Scientist: The target is a DUF424 domain-containing protein from Caldisphaera, and the starting binder is an antibody Fv, a VH paired with a VL. Here are the sequences.
Target: MSYYINIINLETGEIMISMADKEIIGKKFEQRDGIVIDVDQNFYGSKLVDDEEALIYLKSADILILTGSKIVDMAIKEGIVNPDSVLEINGVKHVQVYKFAF
Starting binder: VH: EVQLLESGGGLVQPGGSLRLSCAASGFTFSNNAMSWVRQAPGKGLEWVSAISDSGDRTYYADSVKGRFTISRDNSKNTLYLQMNSLRDEDTAVYYCAKIITFFGAYVFSDWGQGTLVTVSS VL: DIQMTQSPSSLSASVGDRVTITCQASQDIGYALNWYQQRPGKAPKLLIFEASLLATGVPSRFSGSGSGTDFTFTISSLQPEDIATYYCQQFVTASLTFGQGTKLEIK

Co-folded model of the target and the binder:
């Protein structure tokens, strides 16, 4: 079990899924000028999933909020995340994906 | 330099129609989604409509659905808004805005100067 | 459409003051929130994206926080050039709705 997950069904019908690498839950990462990524367990959830189950969720969500190099690199490998959209703060990768097309 | 120039505003009676245009230059127009945003006199910004880069997907605020149609001609670098069945509450300055992706977020990167639409008896 | 409600509608503050503006979404939007500054007679300028991340070249006195439905925008030490109207704007859906705006004046 490598990833925390939270699943939120939005009132507008979208499925929003947040996932974080297990190792970084509850930590805060700060880079210059007070930019903070807070890996809050309430937001990322308390349920743990393995790589196989995480991949199913990566493919099924309308909205992804991913924190941690392991989950972000998996999403890049599967073509779900554009590497150019990834932020890296203090060695921690973060990305948000909104799959509606423009 | 990105430039967006709106035109086609004017005075119109309720129930009337207008077509707004936005001439774009300084970027590859066909690579970006575009939006109309309006601002009534003394009021805040209100999102009106958006269109995908190819024009195959369109989106409308609830207040304008069924009355307004967004379109684009990528060969002419021009965005359009056809406004039908106009109402007093449609009175506003209408802005053309460019949408970009910024680290996953959709943001309005550039705005025109606006064109005034007045709906009045 | 997702409704975005800003508070207050206007405020007046002195140079050096800490200013706080809130924005409430009518549904959970995660972190899908931007903050814009519109100076009088100017186009809106992106300040904060994804609730808390500073746009390029934005001074560090500007900050944002929150997730879900409740968001906060803060100016840590108000400067004279910060006179403007501030807007939150959600992008969790393609309906890119704005808050009604908060007009900030320097007294």
């Amino acid at each position: 079990m490598s990833y925390y997950i939270n699943i939120i069904n939005l009132e507008t019908g979208e499925i929003m899924i947040s996932m974080a690498d297990k190792e970084i839950i509850g930590k805060k990462f700060e880079q210059r000028d007070g930019i903070v990524i807070d890996v809050d367990q309430n937001f990322y959830g308390s349920k743990l999933v393995d790589d196989e189950e995480a991949l199913i969720y990566l493919k099924s969500a309308d909205i992804l909020i991913l924190t941690g190099s392991k989950i972000v690199d998996m999403a890049i490998k599967e073509g779900i995340v554009n590497p150019d959209s990834v932020l890296e703060i203090n060695g921690v990768k973060h990305v948000q994906v909104y799959k509606f097309a423009f | 330099e990105v430039q967006l120039l709106e035109s086609g505003g004017g005075l119109v009676q309720p129930g009337g129609s207008l077509r707004l245009s936005c001439a774009a230059s300084g970027f590859t127009f066909s690579n970006n989604a575009m939006s109309w945003v309006r601002q009534a006199p003394g009021k805040g910004l209100e999102w009106v409509s958006a269109i995908s880069d190819s024009g195959d997907r369109t989106y409308y605020a609830d207040s304008v659905k069924g009355r307004f149609t967004i379109s684009r001609d990528n060969s002419k670098n021009t965005l359009y808004l056809q406004m039908n069945s106009l109402r007093d509450e449609d009175t506003a300055v209408y802005y053309c805005a460019k949408i970009i992706t910024f680290f996953g977020a959709y943001v309005f990167s550039d705005w025109g100067q606006g064109t005034l639409v007045t709906v009045s008896s | 459409d997702i409704q975005m409600t800003q508070s207050p509608s206007s405020l007046s503050a002195s140079v050096g003051d800490r200013v706080t503006i809130t924005c409430q979404a009518s549904q959970d939007i995660g972190y899908a929130l931007n903050w814009y500054q519109q100076r009088p007679g100017k186009a809106p300028k992106l300040l904060i994206f994804e609730a808390s991340l500073l746009a390029t070249g934005v001074p560090s006195r500007f900050s944002g926080s929150g997730s879900g439905t409740d968001f906060t925008f803060t100016i840590s030490s108000l400067q004279p050039e910060d006179i403007a109207t501030y807007y939150c704007q959600q992008f969790v859906t393609a309906s890119l709705t704005f808050g009604q705006g908060t007009k900030l004046e320097i007294k």
How does the starting design sit? I'll prefix binder residues H: or L: and leave target residues bare, counting straight along each chain.

Colleague: Both chains meet the end of the target's chain, F100, A101 and F102. F102 lies in a largely hydrophobic pocket built from H:A33, H:A50, H:S52, H:Y59, H:I99, H:Y106, L:A94 and L:L96. H:Y59 also hydrogen-bonds to the backbone of A101, which H:R57 touches too. Beside the tail, H:F103 and L:L53 lean on L87, while L:A32 and L:F91 cover Y98. L:Y31 lies over F43 and I65, L:E50 contacts Q96, and L:Q27 reaches E11. Keep in mind that the poses and the verdicts on binding alike come from structure prediction; nobody has measured them.

Scientist: Start in CDR-L1, under Y98. What does the mutation A to S at position L:32 do?

Colleague: It is a poorer predicted binder, so the starting design remains the incumbent. L:A32 makes a small nonpolar contact with Y98. L:S32 instead hydrogen-bonds to Q96 and Y98, and L:Q27 gains a bond to the backbone of E11, but L:Y31 loses its contact with I65 and L:S60 its contact with D33. Perhaps a polar group is costly to bury here, and the new bonds don't repay it.

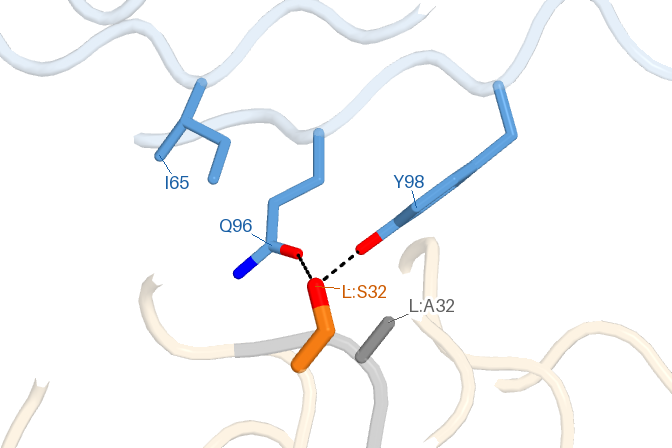
Close-up of A to S at position L:32 with target residues I65, Q96 and Y98; old side chain gray, new one orange, target blue. Only one of the repeated predictions is pictured each time, with dashes for its possible hydrogen bonds; only those that persist from model to model count as bonds in the text.

Scientist: The next candidate carries two mutations: Q to K at position L:27, in CDR-L1, and L to I at position L:54, in CDR-L2.

Colleague: Together they are predicted to weaken binding, and the incumbent stays. L:Q27 rests against E11, whereas L:K27 only grazes E11 and T12. L:L54 has just a faint contact with I35, and L:I54 has no lasting one. Lysine's opposite charge to E11 yields no firm contact in the model. The pair can't be separated, so neither mutation takes the blame alone.

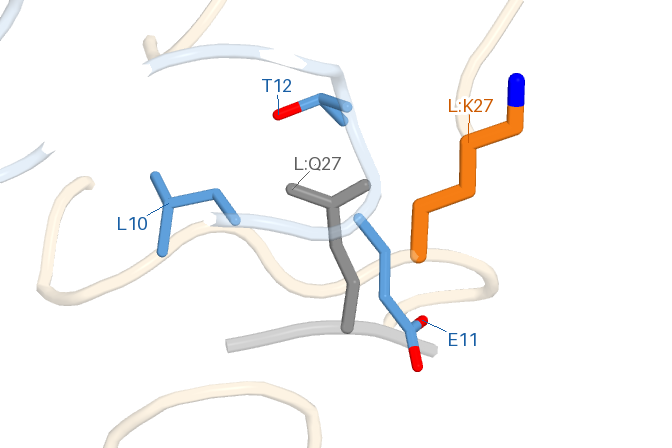
Close-up of Q to K at position L:27 with target residues L10, E11 and T12.

Scientist: Another double: F to L at position L:49, in the framework, and L to G at position L:96, in CDR-L3.

Colleague: Computed binding goes down by a wide margin, and the incumbent is kept. L:L96 is part of the pocket around F102, while L:F49 only brushes L87. The modelled pose of the double mutant is too uncertain to read contacts from. Glycine has no side chain to offer F102, which may contribute, but the shares of the two mutations are unknown.

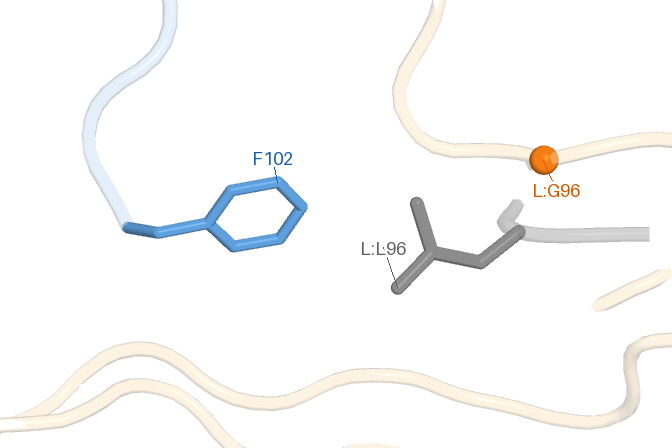
Close-up of L to G at position L:96 with target residue F102.

Scientist: On the heavy side of that pocket, consider Y to G at position H:106, in CDR-H3.

Colleague: This one is computed to be strongly unfavorable, and the incumbent holds. H:Y106 lies against both F100 and F102. Glycine removes the whole aromatic side chain, and the variant's pose can't be trusted in detail. The likely reason is the loss of that large surface between two phenylalanines.

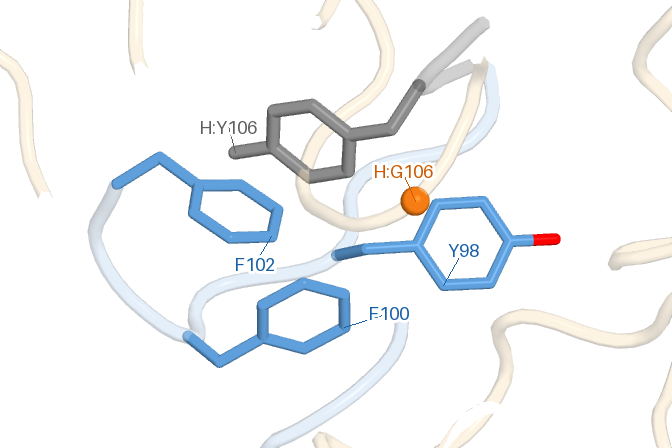
Close-up of Y to G at position H:106, laid onto the earlier design's pose, with target residues Y98, F100 and F102.

Scientist: And A to P at position L:94, in CDR-L3?

Colleague: Computed binding is about level, so the incumbent is not replaced. L:A94 touches F100 and F102; L:P94 keeps F102 but not F100. H:Y106 also loses F100, and L:S60 loses D33. Proline is still small and nonpolar, which may be why the pocket accepts it.

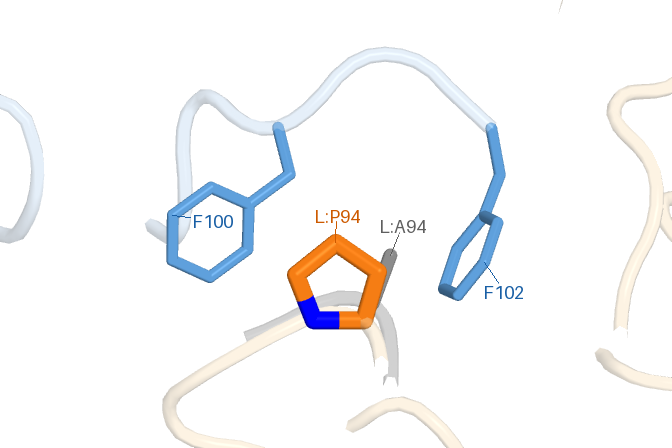
Close-up of A to P at position L:94 with target residues F100 and F102.

Scientist: Now a pair in CDR-H3: I to F at position H:99 with Y to A at position H:106.

Colleague: The pair makes a poorer predicted binder, and the incumbent stands. H:F99 still meets F102, as H:I99 does. H:A106 keeps F102 but gives up F100. Nearby, H:R57 loses A101 and H:Y59 loses its hydrogen bond to the A101 backbone, while L:Q27 gains one to the backbone of E11. The larger ring at H:99 doesn't make up for the smaller residue at H:106, though the two effects can't be split.

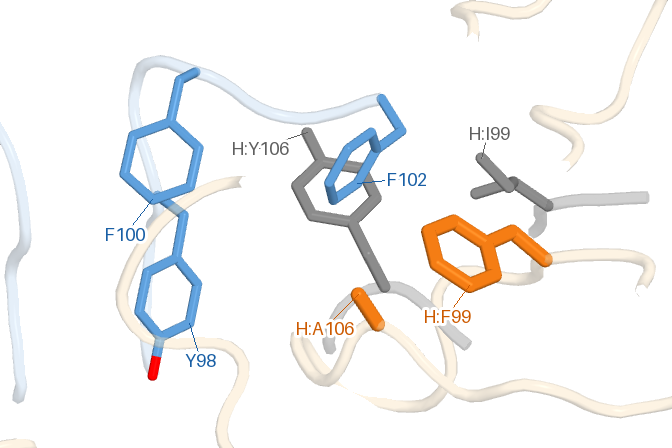
Close-up of Y to A at position H:106 and I to F at position H:99 with target residues Y98, F100 and F102.

Scientist: Back to CDR-L1, with Q to N at position L:27 and G to K at position L:30.

Colleague: Together they are predicted to weaken binding severely, so nothing is carried forward. L:Q27 rests against E11, and L:G30 lies close to M16, F43 and I65 with only slight contact. The mutant's interface isn't modelled with enough confidence to say what replaces this. The contacts therefore don't explain the drop, or tell us which mutation matters more.

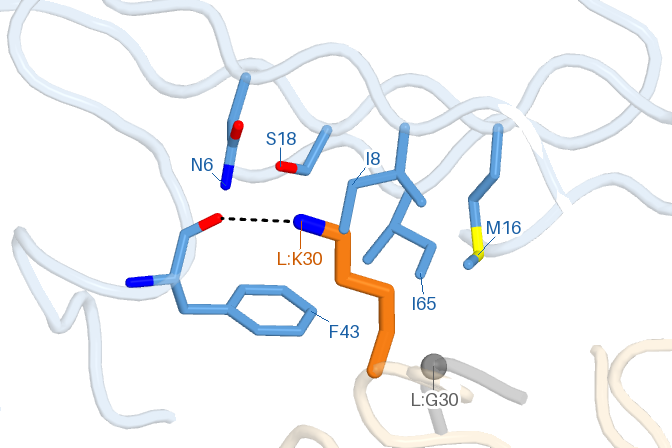
Close-up of G to K at position L:30 with target residues N6, I8, M16, S18, F43 and I65.

Scientist: What about a milder change in the F102 pocket, L to V at position L:96?

Colleague: Computed binding goes down, and the incumbent remains. L:L96 sits firmly against F102; the shorter L:V96 only skims it, and H:S52 loses F102 as well. H:R57 trades its contact with A101 for hydrogen bonds to the backbones of A101 and F102, and L:Q27 gains one to the backbone of E11. Those polar gains apparently don't cover the poorer filling around F102.

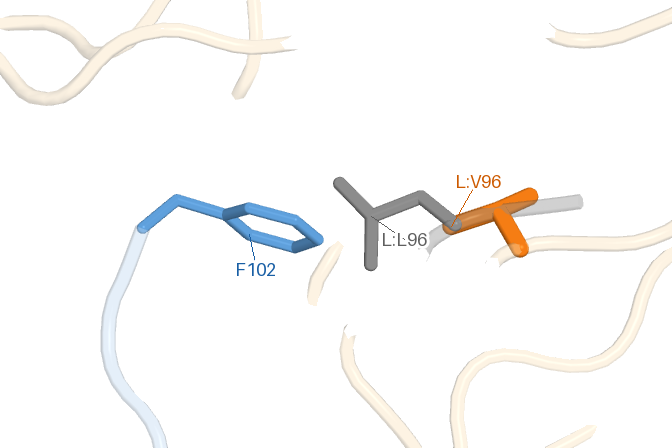
Close-up of L to V at position L:96 with target residue F102.

Scientist: The next candidate joins Y to K at position L:31, in CDR-L1, with A to P at position L:94, the proline already seen alone.

Colleague: It is a far better predicted binder and becomes the new incumbent. L:Y31 covers F43 and I65; L:K31 keeps only F43. L:P94 touches both F100 and F102 here. L:E50 gains contact and a hydrogen bond with H94, and the backbone of H:F103 bonds to Q96. Since the proline alone is neutral, the gain seems to need L:K31, either by itself or in partnership with L:P94. The contacts don't show which.

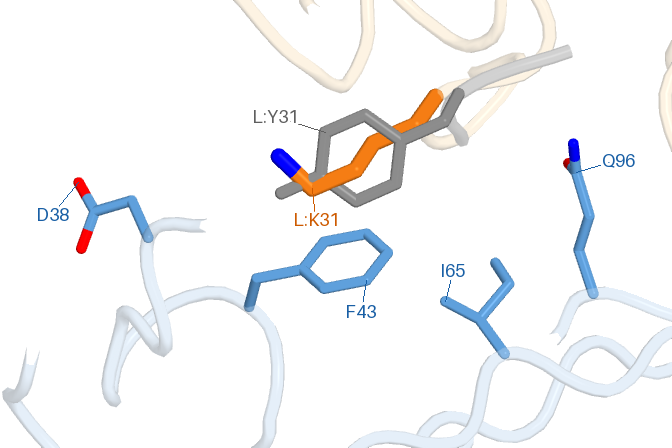
Close-up of Y to K at position L:31 with target residues D38, F43, I65 and Q96.

Scientist: With L:K31 and L:P94 now in place, take D to S at position L:28, also in CDR-L1.

Colleague: This mutation is computed to be highly unfavorable, and the incumbent is unchanged. L:D28 rests against L10, while L:S28 makes only light contact with I8 and L10. H:R57 gains a hydrogen bond to the A101 backbone, without rescuing the design. Serine is smaller and lacks aspartate's charge, but the modest change in contacts doesn't fully account for so large a fall.

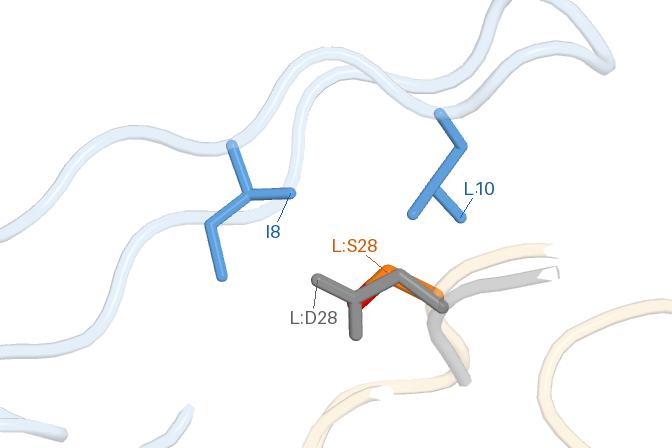
Close-up of D to S at position L:28 with target residues I8 and L10.

Scientist: Then R to H at position H:57, in CDR-H2, together with G to Y at position L:30.

Colleague: Computed binding drops sharply, and the incumbent stays. H:H57 still touches A101, as H:R57 does. L:G30 only grazes M16 and F43, whereas L:Y30 lies over M16, F43, I65 and Q96. Yet L:K31 loses F43, L:E50 loses its bond to H94, and the H:F103 backbone loses its bond to Q96. H:Y106 does gain a bond to the Y98 backbone. The bulky tyrosine may displace its neighbors, but H:H57 could share the blame.

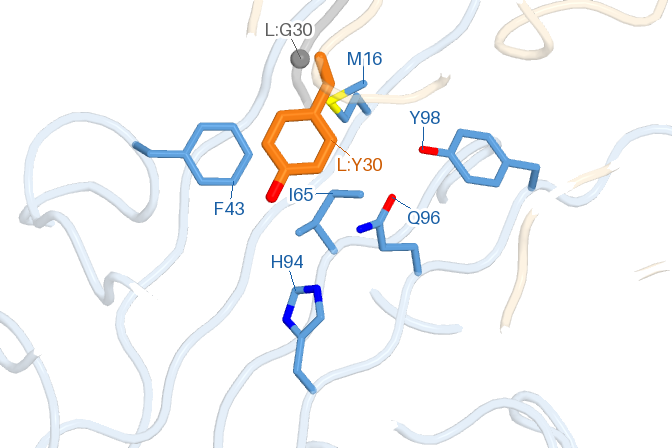
Close-up of G to Y at position L:30 with target residues M16, F43, I65, H94, Q96 and Y98.

Scientist: Suppose position L:30 changes alone, and only a little: G to A.

Colleague: It is still a much poorer predicted binder, so the glycine is kept. L:A30 makes fuller contact with M16 and F43 than L:G30, and H:Y106 adds Y98. The contacts improve while the prediction falls, so they don't explain it. One inference is that this spot has no room to spare even for a methyl group.

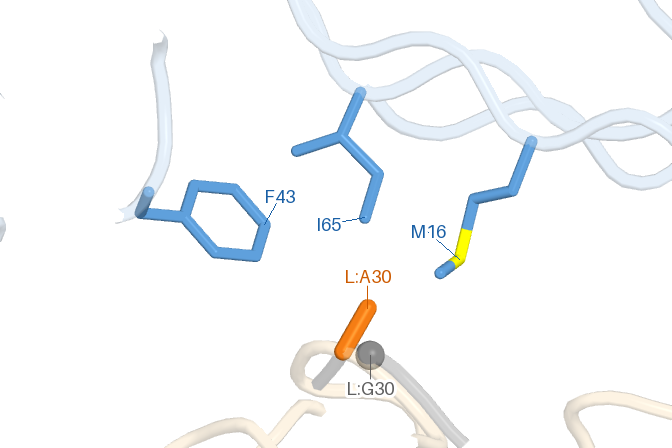
Close-up of G to A at position L:30 with target residues M16, F43 and I65.

Scientist: Next come D to F at position H:53, in CDR-H2, and T to I at position L:93, in CDR-L3.

Colleague: The two together are predicted to weaken binding greatly, and the incumbent holds. H:D53 only brushes F102, while L:T93 rests against T12. With both changed, the modelled interface is too uncertain to give reliable contacts. Each mutation swaps a polar side chain for a greasy one, which may not suit these places, but neither can be singled out.

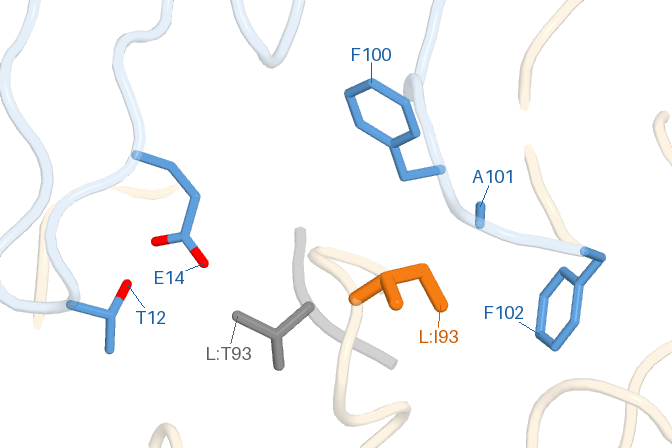
Close-up of T to I at position L:93 with target residues T12, E14, F100, A101 and F102.

Scientist: And a CDR-H3 pair, F to V at position H:103 with Y to G at position H:106?

Colleague: Computed binding falls steeply, and the incumbent is retained. H:F103 covers S85, V86 and L87, and its backbone bonds to Q96; H:V103 has only slight contact with Q96 and Y98. H:G106 keeps a trace of F102 where H:Y106 holds F100 and F102. H:F102 picks up D84 and S85, but H:Y59 loses its bond to the A101 backbone. Losing two aromatic side chains probably costs more than the new contacts return. The glycine was already harmful alone in the starting design; the valine's share is unknown.

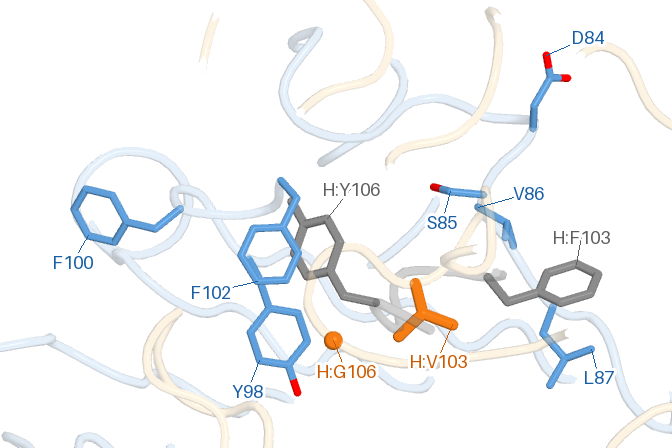
Close-up of F to V at position H:103 and Y to G at position H:106 with target residues D84, S85, V86, L87, Y98, F100 and F102.

Scientist: In CDR-L2, what comes of S to G at position L:52?

Colleague: There is next to no change in computed binding, so the incumbent is not replaced. L:S52 has only a faint contact with V36, and L:G52 has no steady one. So little is lost that a level result is unsurprising.

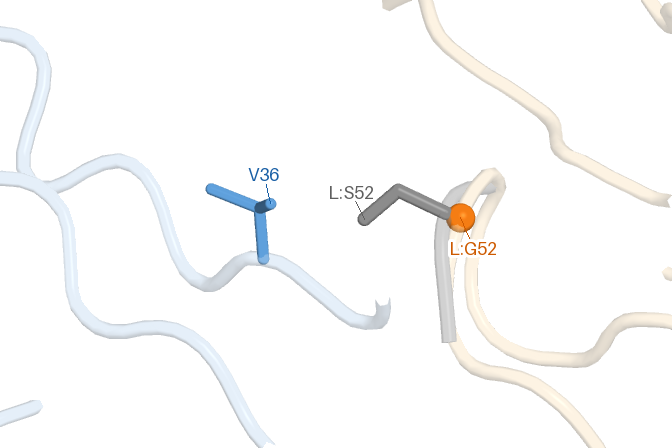
Close-up of S to G at position L:52 with target residue V36.

Scientist: Now F to Y at position L:91, in CDR-L3, beside Q96 and Y98.

Colleague: This mutation is predicted to strengthen binding, and the design carrying it takes over as the incumbent. L:F91 lies against Q96 and Y98. L:Y91 keeps both contacts and adds a hydrogen bond to Q96. Tyrosine retains the aromatic ring and brings a hydroxyl, which plausibly suits a polar residue next to an aromatic one.

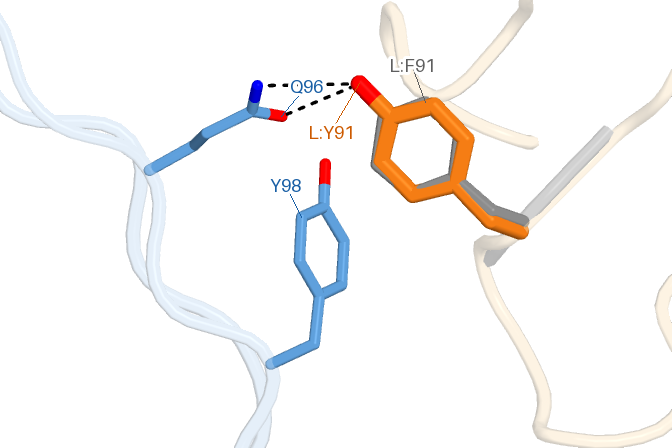
Close-up of F to Y at position L:91 with target residues Q96 and Y98.

Scientist: Against that design, try S to N at position H:52, in CDR-H2, plus G to S at position H:104, in CDR-H3.

Colleague: The pair is computed to be far less favorable, and the incumbent is kept. H:N52 still touches F102, as H:S52 does. H:G104 skims S85, Q96 and Y98, while H:S104 rests against Q96 and hydrogen-bonds to its backbone. On contacts alone this looks like a gain, so they don't explain the fall, and the two mutations can't be told apart.

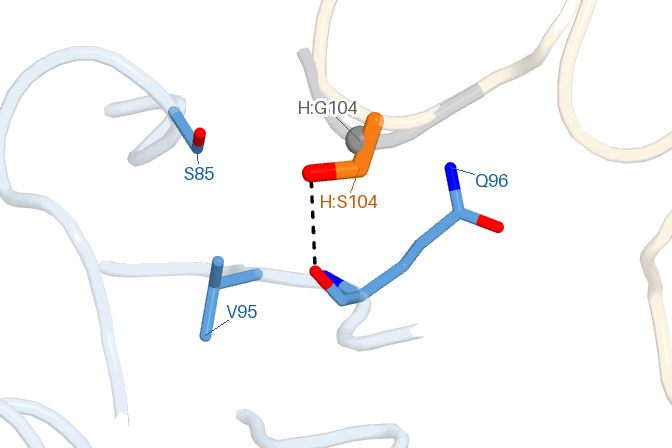
Close-up of G to S at position H:104 with target residues S85, V95 and Q96.

Scientist: That was the last candidate. Which design is the overall best?

Colleague: The incumbent with L:K31, L:P94 and L:Y91, which is a far better predicted binder than the starting design.
Final binder: VH: EVQLLESGGGLVQPGGSLRLSCAASGFTFSNNAMSWVRQAPGKGLEWVSAISDSGDRTYYADSVKGRFTISRDNSKNTLYLQMNSLRDEDTAVYYCAKIITFFGAYVFSDWGQGTLVTVSS VL: DIQMTQSPSSLSASVGDRVTITCQASQDIGKALNWYQQRPGKAPKLLIFEASLLATGVPSRFSGSGSGTDFTFTISSLQPEDIATYYCQQYVTPSLTFGQGTKLEIK

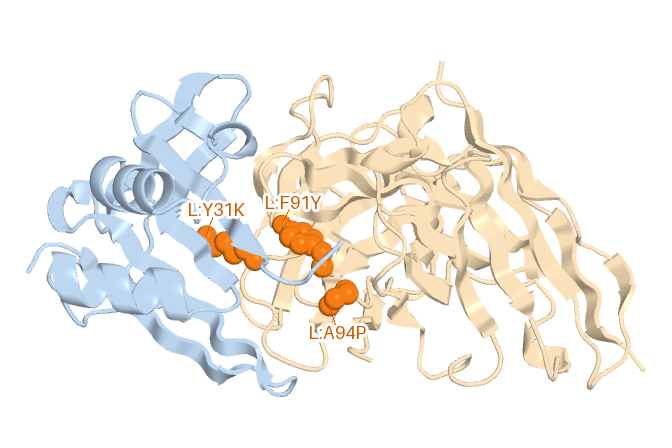
The whole final complex, target pale blue and binder pale orange, with the side chains that differ from the start as orange spheres.

Scientist: So what does this target want from a binder?

Colleague: Above all, the predictions favor a snug, mostly nonpolar pocket for F102. At L:96 leucine is favored: valine alone is worse, and glycine fares badly in a pair. H:106 wants a large aromatic, since glycine alone is very costly and alanine also falls short in a pair. L:94 accepts alanine or proline.

Beside the pocket, L:91 favors an aromatic that can also hydrogen-bond to Q96, and L:32 prefers small, nonpolar alanine to serine. H:F103 covers the patch around L87, and the only replacement tried, valine, came with a harmful glycine, so its own importance is likely but unproven.

On the light chain's outer side, lysine at L:31 goes with the largest gain, shown only alongside L:P94. In that design L:E50 reaches H94, a contact worth preserving. L:D28 should stay, and so should glycine at L:30: alanine alone is heavily penalized, and lysine and tyrosine fail in pairs. L:Q27 looks worth keeping near E11 and T12, though its replacements were only tried in company. L:52 is permissive.

What to avoid is shrinking the side chains around F102, adding bulk at L:30, or trusting an extra contact by itself. Several candidates gain hydrogen bonds or surface and are still predicted to bind less well.